An antibody Fv against a Lachnospiraceae transposon-transfer assisting protein

The binder covered a largely helical face of the target, a transposon-transfer assisting protein from Lachnospiraceae, where exposed hydrophobic side chains lie among acidic ones. Nothing was measured in the lab: the structures and the effect of every edit were all computed.

Target sequence: MRCISLNHDELMIIGCFYEGSKEETILLLEDTMNVLKEVRMDESDDEMIQMLETAIEKLKKMDEATFASLDLQKYLNDLQEDQKND

Starting Fv: VH: EVQLVESGGALVQPGRSLRLSCAASGFIFGLADMHWVRQAPGKGLEWVSGISADGGETGYADSVKGRFTISRDNAKNSLYLQVNSLRAEDTALYYCVKVFFLSFGSTYILAQRTYWGQGTLVTVSS VL: DIVMTQFPLSLPVTPGEPASISCRSSQSSLEYRGYSSLDWYLQKPGQSPQLLIYLVSVRHSGVPDRFSGSGSGTDFTLKISRVEAEDVGVYYCMQFDSSFTFGQGTRLEIK

This is the structural model for those sequences.
Amino acid sequence: MRCISLNHDELMIIGCFYEGSKEETILLLEDTMNVLKEVRMDESDDEMIQMLETAIEKLKKMDEATFASLDLQKYLNDLQEDQKND
Amino acid sequence: EVQLVESGGALVQPGRSLRLSCAASGFIFGLADMHWVRQAPGKGLEWVSGISADGGETGYADSVKGRFTISRDNAKNSLYLQVNSLRAEDTALYYCVKVFFLSFGSTYILAQRTYWGQGTLVTVSS
Amino acid sequence: DIVMTQFPLSLPVTPGEPASISCRSSQSSLEYRGYSSLDWYLQKPGQSPQLLIYLVSVRHSGVPDRFSGSGSGTDFTLKISRVEAEDVGVYYCMQFDSSFTFGQGTRLEIK
């Protein structure tokens, strides 16, 4: 079994969309992606849509134990502290 | 599940001060912009104040500028509103509000979901 | 600053009949590639406001299809094709530009 690897952008997206459970997080991501697809106008939208699709795909493949082991709060706190120093 | 619970409302005389609190759970509080919206009895909704996720940017309605101060403690998952020099027209139910939106450079996808607490009542009476 | 004006402010309706609520913005709200960021909220008696419609015409999850939104530029309309008793409450239009701007509200009541 391989761990699902999340890059920086994927972790940031999941953190911003986190609503208490994996399922609620996926629902919000899907709602947002569907709105973006409806209003899509150029290639810059494709990049965001692809990022959302990738995050959704990885979350759907992630079991609940792996999702629960993500320390999104710690990761995002560490990232925000770095940004404040800039 | 997103939950917002307000507290600190009371009956007070004009000129007094209160501190309103909102306890948040079910989301990453430090990544969310937060707002206070109030509603006077029998009246409409009025935006009062907003604060960015990191606390670096704040905004106030003209009716409360200089008297109200919004703040947050991300370590405690708490939003605050210090309400000073209270007037009769500040009598209202005060809601803590989380708004979800995305930003793409300068473009926003706004208000796909909003989350409201039950509110905390401030009554200003002589 | 944006000013949102609703009409009518009071709307008595017979159950089963249609209802229409207008909202006018003092400024155009084209914020996302030709889509306006105009939302509609319903506050039922004793409850917090709940989202009905966002982006002018997109129904929020769980909102019945008897609710529809339309409009462009500065003029927007919420329609209820057949009013039911559960639709009683105050309807607000809203625009967001770093802050919320609400209309005055339209009180929908059963005659």
């Amino acid at each position: 079994m391989r761990c699902i690897s999340l890059n920086h952008d994927e972790l940031m997206i999941i953190g911003c969309f986190y609503e208490g459970s994996k399922e609620e997080t996926i629902l919000l991501l899907e709602d947002t992606m569907n709105v973006l697809k409806e209003v899509r106008m150029d290639e810059s939208d494709d990049e965001m849509i692809q990022m959302l699709e990738t995050a959704i795909e990885k979350l759907k493949k992630m079991d609940e134990a792996t999702f629960a082991s993500l320390d999104l709060q710690k990761y995002l706190n560490d990232l925000q502290e770095d940004q404040k120093n800039d | 599940e997103v939950q917002l619970v307000e507290s600190g409302g009371a009956l007070v005389q004009p000129g007094r001060s209160l501190r309103l609190s909102c306890a948040a759970s079910g989301f990453i509080f430090g990544l969310a912009d937060m707002h206070w919206v109030r509603q006077a009895p029998g009246k409409g909704l009025e935006w009062v104040s907003g604060i960015s996720a990191d606390g670096g940017e704040t905004g106030y309605a003209d009716s409360v500028k200089g008297r109200f101060t919004i703040s947050r403690d991300n370590a405690k998952n708490s939003l605050y509103l210090q309400v000073n020099s209270l007037r009769a027209e500040d009598t209202a139910l005060y809601y803590c509000v989380k708004v979800f939106f995305l930003s793409f450079g300068s473009t926003y996808i706004l208000a796909q979901r909003t989350y409201w607490g039950q509110g905390t009542l401030v009554t200003v009476s002589s | 600053d944006i000013v949102m004006t609703q009409f009518p402010l009071s709307l008595p309706v017979t159950p089963g009949e249609p209802a229409s609520i207008s909202c006018r913005s003092s400024q155009s709200s084209l914020e996302y590639r030709g889509y306006s960021s105009l939302d509609w909220y319903l506050q039922k008696p004793g409850q917090s406001p709940q989202l009905l419609i966002y982006l002018v015409s997109v129904r929020h999850s769980g909102v019945p299809d008897r609710f529809s939104g339309s409009g462009s530029g500065t003029d927007f309309t919420l329609k209820i094709s057949r009013v039911e008793a559960e639709d009683v409450g105050v309807y607000y239009c809203m625009q967001f530009d770093s802050s919320f701007t609400f209309g005055q509200g339209t009180r929908l009541e059963i005659k």

Residues are numbered sequentially along each chain, not by an antibody scheme. At the start, CDR-H1 lay against target G15, C16 and L76. CDR-H3 covered target F17, L28, T32, L36 and M48, with VH R113 pairing with target E19 and D31. VL reached the target stretch from V35 to D45.

The first candidate, VH I28E + VL Y35G + VL L55N, was expected to reduce affinity greatly. VH I28 had rested on target G15, Y18 and L76, VL Y35 on V39, and VL L55 had grazed V35. Stripping these nonpolar surfaces and bringing a carboxylate to an acidic target may both have hurt, but no reliable pose emerged to inspect.

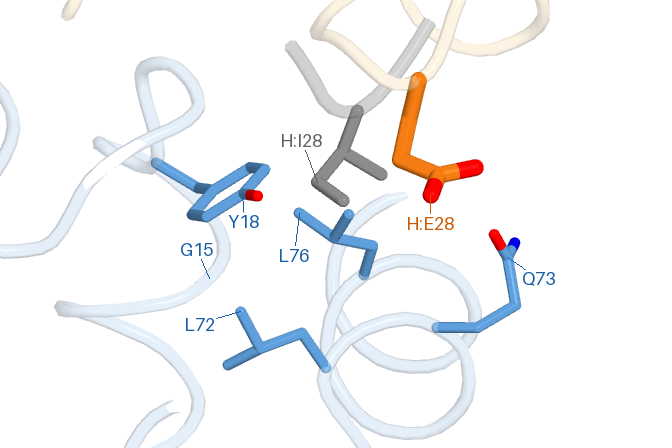
VH I28E beside target G15, Y18 and L76, with the old side chain gray, the new one orange and target residues blue. The close-ups each come from a single predicted structure, whose polar contacts are dashed; a bond that most other predictions lack is treated as absent in the text.

With VH L31I + VL Y32L + VL R33A, predicted binding was essentially unchanged. Isoleucine held target C16 and L76 but let go of G15. VL lost the contact of Y32 with target V39, along with those of R33 to M41, D42 and D45, which suggests that this edge was dispensable in the starting design.

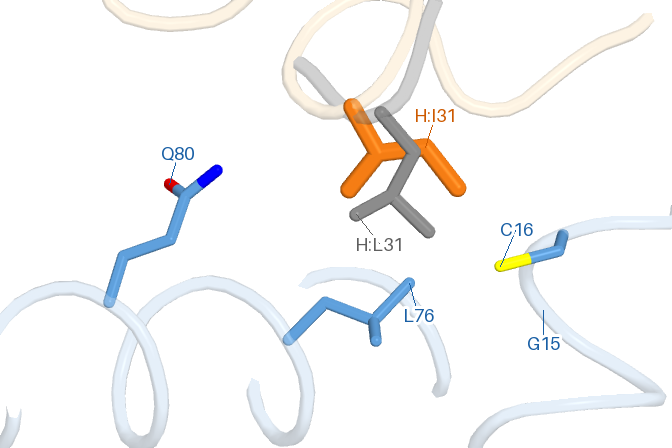
VH L31I with target G15, C16, L76 and Q80.

VH L31A + VH Q112P + VL Y35K also came out level in the prediction. Alanine reached only target C16, while lysine still lay on V39. Proline gave up the glutamine's hydrogen bond to target T32 but packed against L28, D31 and T32, perhaps offsetting the losses.

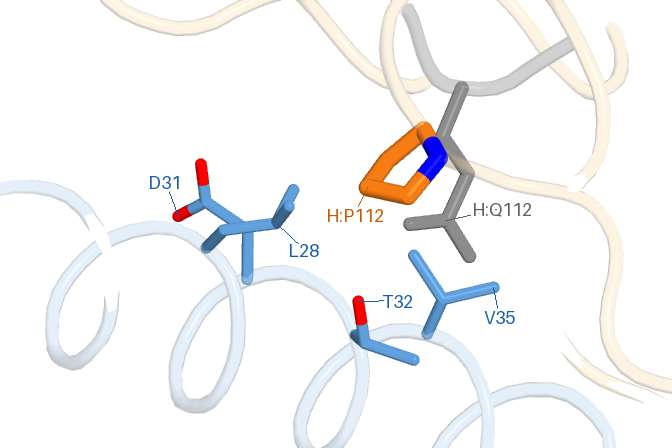
VH Q112P with target L28, D31, T32 and V35.

Predicted affinity rose with VH T107Y + VL V58R. Neither original residue had made steady contact. The tyrosine now lay against target L36, S44, D45 and M48 and hydrogen-bonded to D45, while the arginine crossed V35 to form a salt bridge with E38. Each offers a nonpolar body and a polar tip, a plausible fit where hydrophobic residues adjoin acids, though their shares cannot be separated. Both were carried forward into the best design so far.

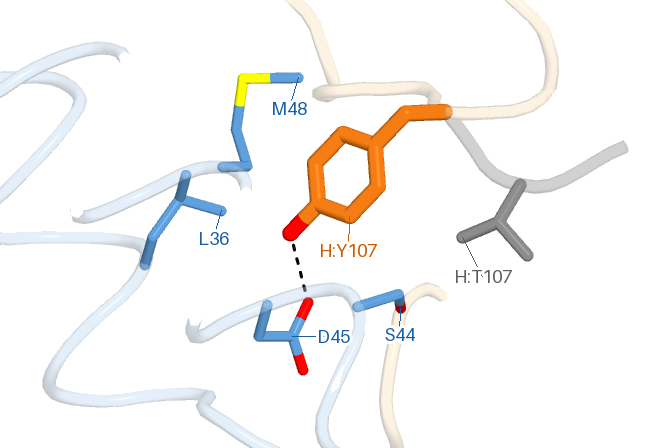
VH T107Y with target L36, S44, D45 and M48, the old binder laid onto the new pose.

The modelled interaction got weaker with VH G30I + VH L102V + VH I109L. The new isoleucine found target L76, and L109 shifted from T32 and L36 to F17, T32 and M48. However, the shorter V102 lost target F17, as did VH F100, and VH E1 lost its hydrogen bonds to E19 and E24. A looser hold around F17 may have outweighed the gains.

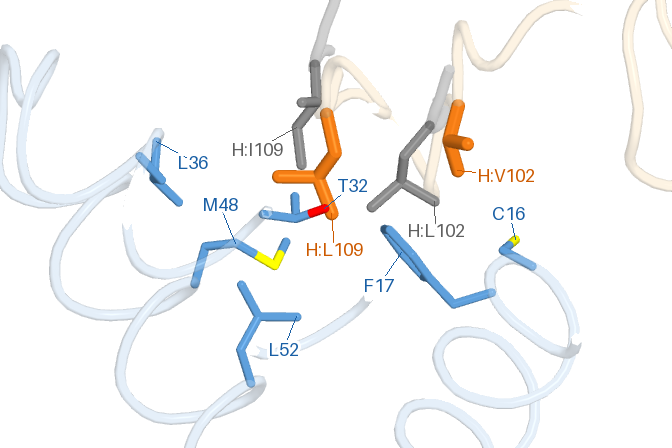
VH I109L and VH L102V with target C16, F17, T32, L36 and M48.

VH I28R + VH L102W + VL Y35R came out behind in the prediction. R28 kept the isoleucine's contacts and added target Q73, tryptophan extended to I13 and M48, and R35 traded V39 for a salt bridge with E38. These contacts hardly explain the decline, although VH F104 lost target I13, perhaps crowded by the tryptophan.

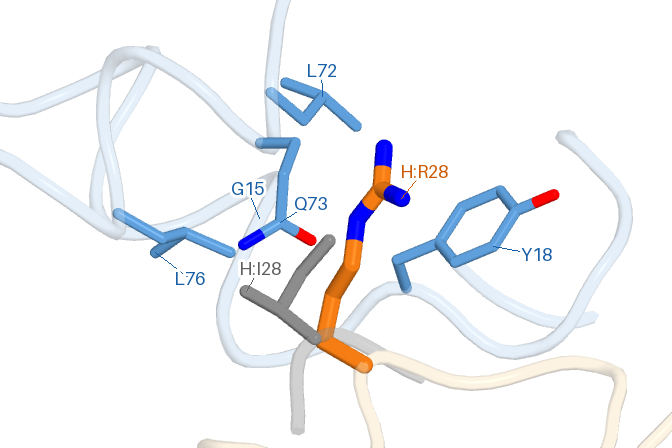
VH I28R with target G15, Y18, L72, Q73 and L76.

Predicted binding was reduced by VH A53L + VH L102S + VH Y107F. L53 only brushed target Q80, and serine abandoned C16 and F17. Without a hydroxyl, F107 could not hydrogen-bond to target D45 and sat instead against F17, T32 and M48. The ring may have moved toward space that the leucine vacated.

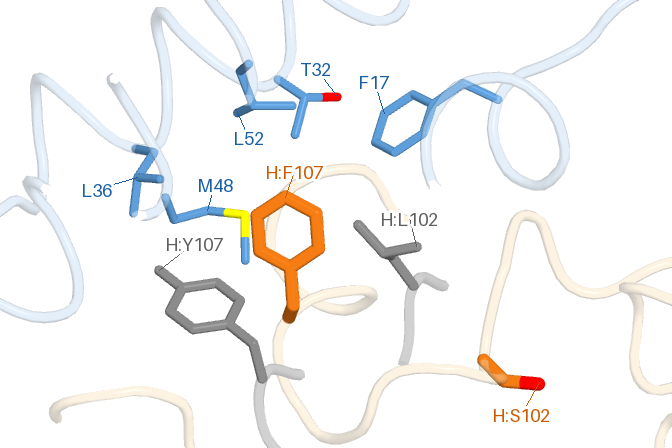
VH Y107F and VH L102S with target F17, T32, L36 and M48, the old binder laid onto the new pose.

VH L31V + VH Q112P left predicted affinity about where it was. Valine retained target L76 but not G15 or C16, and proline lost the glutamine's contact with V35. VH F104 slipped off target D9, I13 and M51 while VH I109 gained M48. Position 31 again seemed tolerant of different aliphatic side chains.

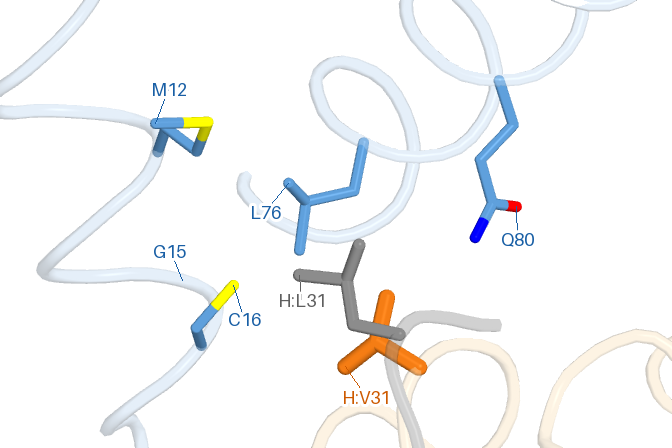
VH L31V with target M12, G15, C16, L76 and Q80.

For VH D54E + VH Y107V + VL S61H, predicted affinity fell. VH position 54 stayed clear of the target, and the histidine picked up target L27. Valine made none of the tyrosine's contacts around target D45 and M48, the likeliest cost.

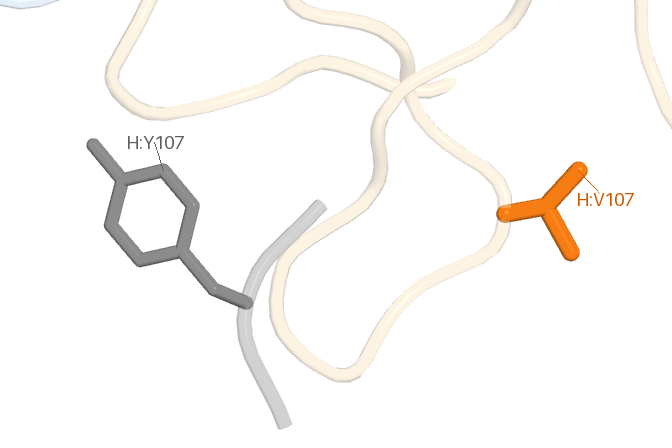
VH Y107V, the old binder laid onto the new pose, with no target residue near enough to draw.

VH R113K + VL R33Y + VL R58Y was expected to reduce affinity. Lysine kept the salt bridge to target E19 but lost D31 and L28, plausibly for want of arginine's reach and broad guanidinium group. Y33 left target V39, M41 and D45, while Y58 lay on E38 and V39 with no charge to pair. The binder thus had less positive charge to set against an acidic surface.

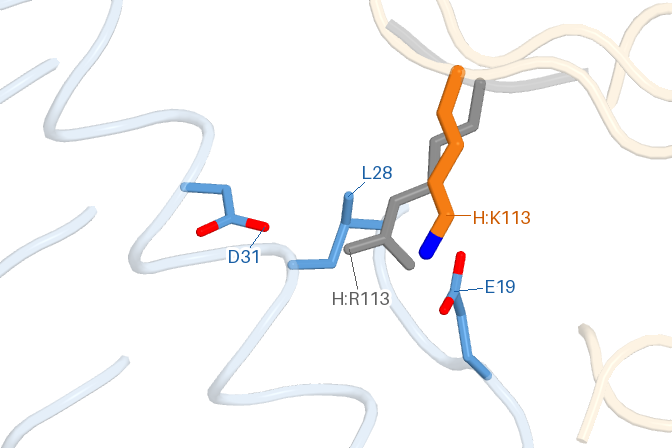
VH R113K with target E19, L28 and D31.

With VH Y115D + VL Y32D + VL Y54F, the modelled interaction weakened. VH Y115 had packed against and hydrogen-bonded to target E19, whereas aspartate put a like charge beside it, a probable source of repulsion. VL D32 lost a light touch on target L36 and V39, and VL F54 still covered V35.

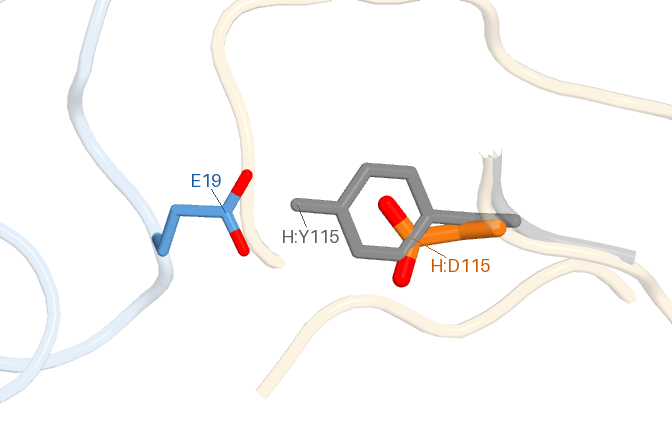
VH Y115D with target E19.

VH Y107R + VH Q112R came out far behind in the prediction. R112 stayed on target V35, but R107 made no lasting contact, even with D45, and VH L102 and I109 lost target C16 and T32 respectively. Positive charge was apparently no substitute for a well-seated ring.

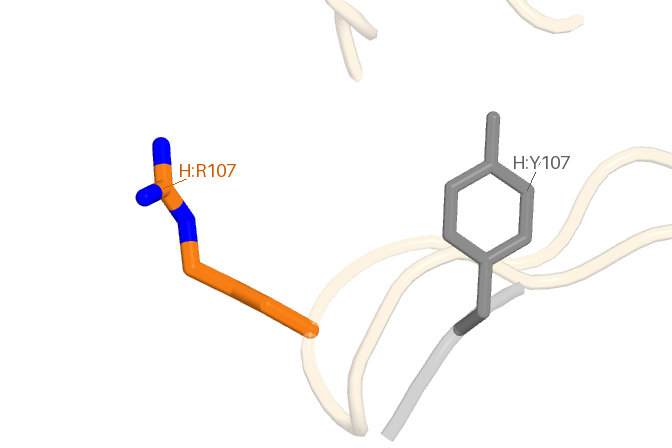
VH Y107R, the old binder laid onto the new pose, with no target residue near enough to draw.

Predicted binding was improved by VH L31M + VH I109L + VL Y35K. Methionine covered target G15, C16 and L76 just as leucine had, L109 kept L36 while ceding T32 to VH L102, and lysine only skimmed V39. The contacts offer no clear explanation. Methionine's flexibility might help, but the edits were not separated, and all three joined the best design so far.

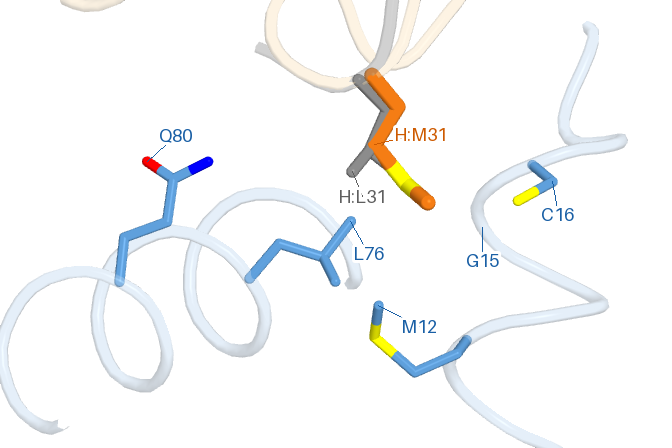
VH L31M with target M12, G15, C16, L76 and Q80.

Predicted affinity fell sharply with VH Q112P + VL R33K. Neither residue at VH 112 held the target. Lysine lost target V39 but kept M41 and the D45 salt bridge, and added one to D42, while VH I28 lost target L72 and VH L102 lost T32. So large a drop is hard to read from these contacts, particularly as alanine had earlier been tolerated at VL 33.

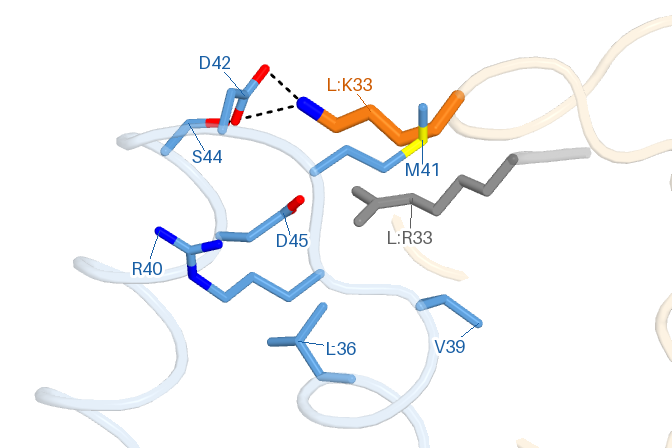
VL R33K with target V39, M41, D42 and D45.

VH L110I + VH Q112P + VL S37L came out ahead in the prediction and was kept. None of these positions made steady contact before or after. Elsewhere, VH R113 gained a hydrogen bond to target T32 and VL R33 one to the backbone of V39, so the benefit may have come indirectly through loop shape. Proline cannot take the credit alone, having also appeared in level and much weaker candidates.

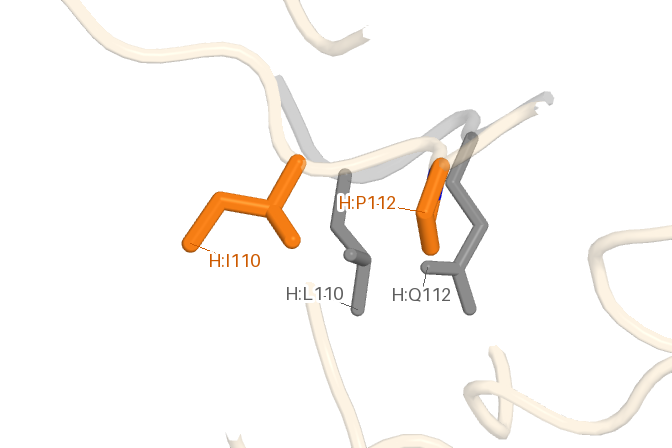
VH L110I and VH Q112P, with no target residue near enough to draw.

That candidate was the best overall, with a confidently modelled interface and predicted binding far better than at the start. It carried VH L31M + T107Y + I109L + L110I + Q112P and VL Y35K + S37L + V58R.

Final Fv: VH: EVQLVESGGALVQPGRSLRLSCAASGFIFGMADMHWVRQAPGKGLEWVSGISADGGETGYADSVKGRFTISRDNAKNSLYLQVNSLRAEDTALYYCVKVFFLSFGSYYLIAPRTYWGQGTLVTVSS VL: DIVMTQFPLSLPVTPGEPASISCRSSQSSLEYRGKSLLDWYLQKPGQSPQLLIYLVSRRHSGVPDRFSGSGSGTDFTLKISRVEAEDVGVYYCMQFDSSFTFGQGTRLEIK

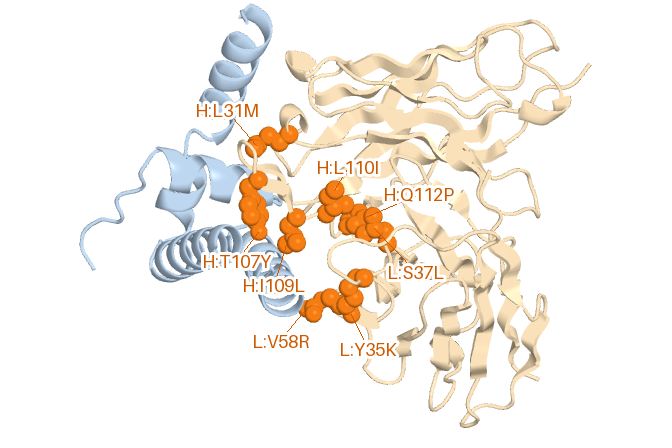
The final complex, target pale blue and binder pale orange, with side chains that differ from the start as orange spheres.

For this target, the predictions favor a hydrophobic centre with polar and basic groups placed beside particular acids, although edits always came in groups and single-position preferences remain inferences. The centre consists of VH F100, L102 and F104 over target M12, I13, F17, L28 and M48, with VH L109 on L36. Alongside it, VH I28 and a tolerant nonpolar position at VH 31, finally methionine, cover target G15, C16, Y18 and L76. The target's acids are best met by tyrosines at VH 107 and 115, hydrogen-bonding to D45 and E19, and by arginines at VH 113 and VL 58, pairing with D31 and E38. In the final model VL K35 also pairs with target E38, and VL R33 with D45.

The predictions argue against new acids near this surface, against replacing VH Y107, and against shrinking or enlarging VH L102. They also give no support to adding arginine indiscriminately, or to assuming that lysine can stand in for it.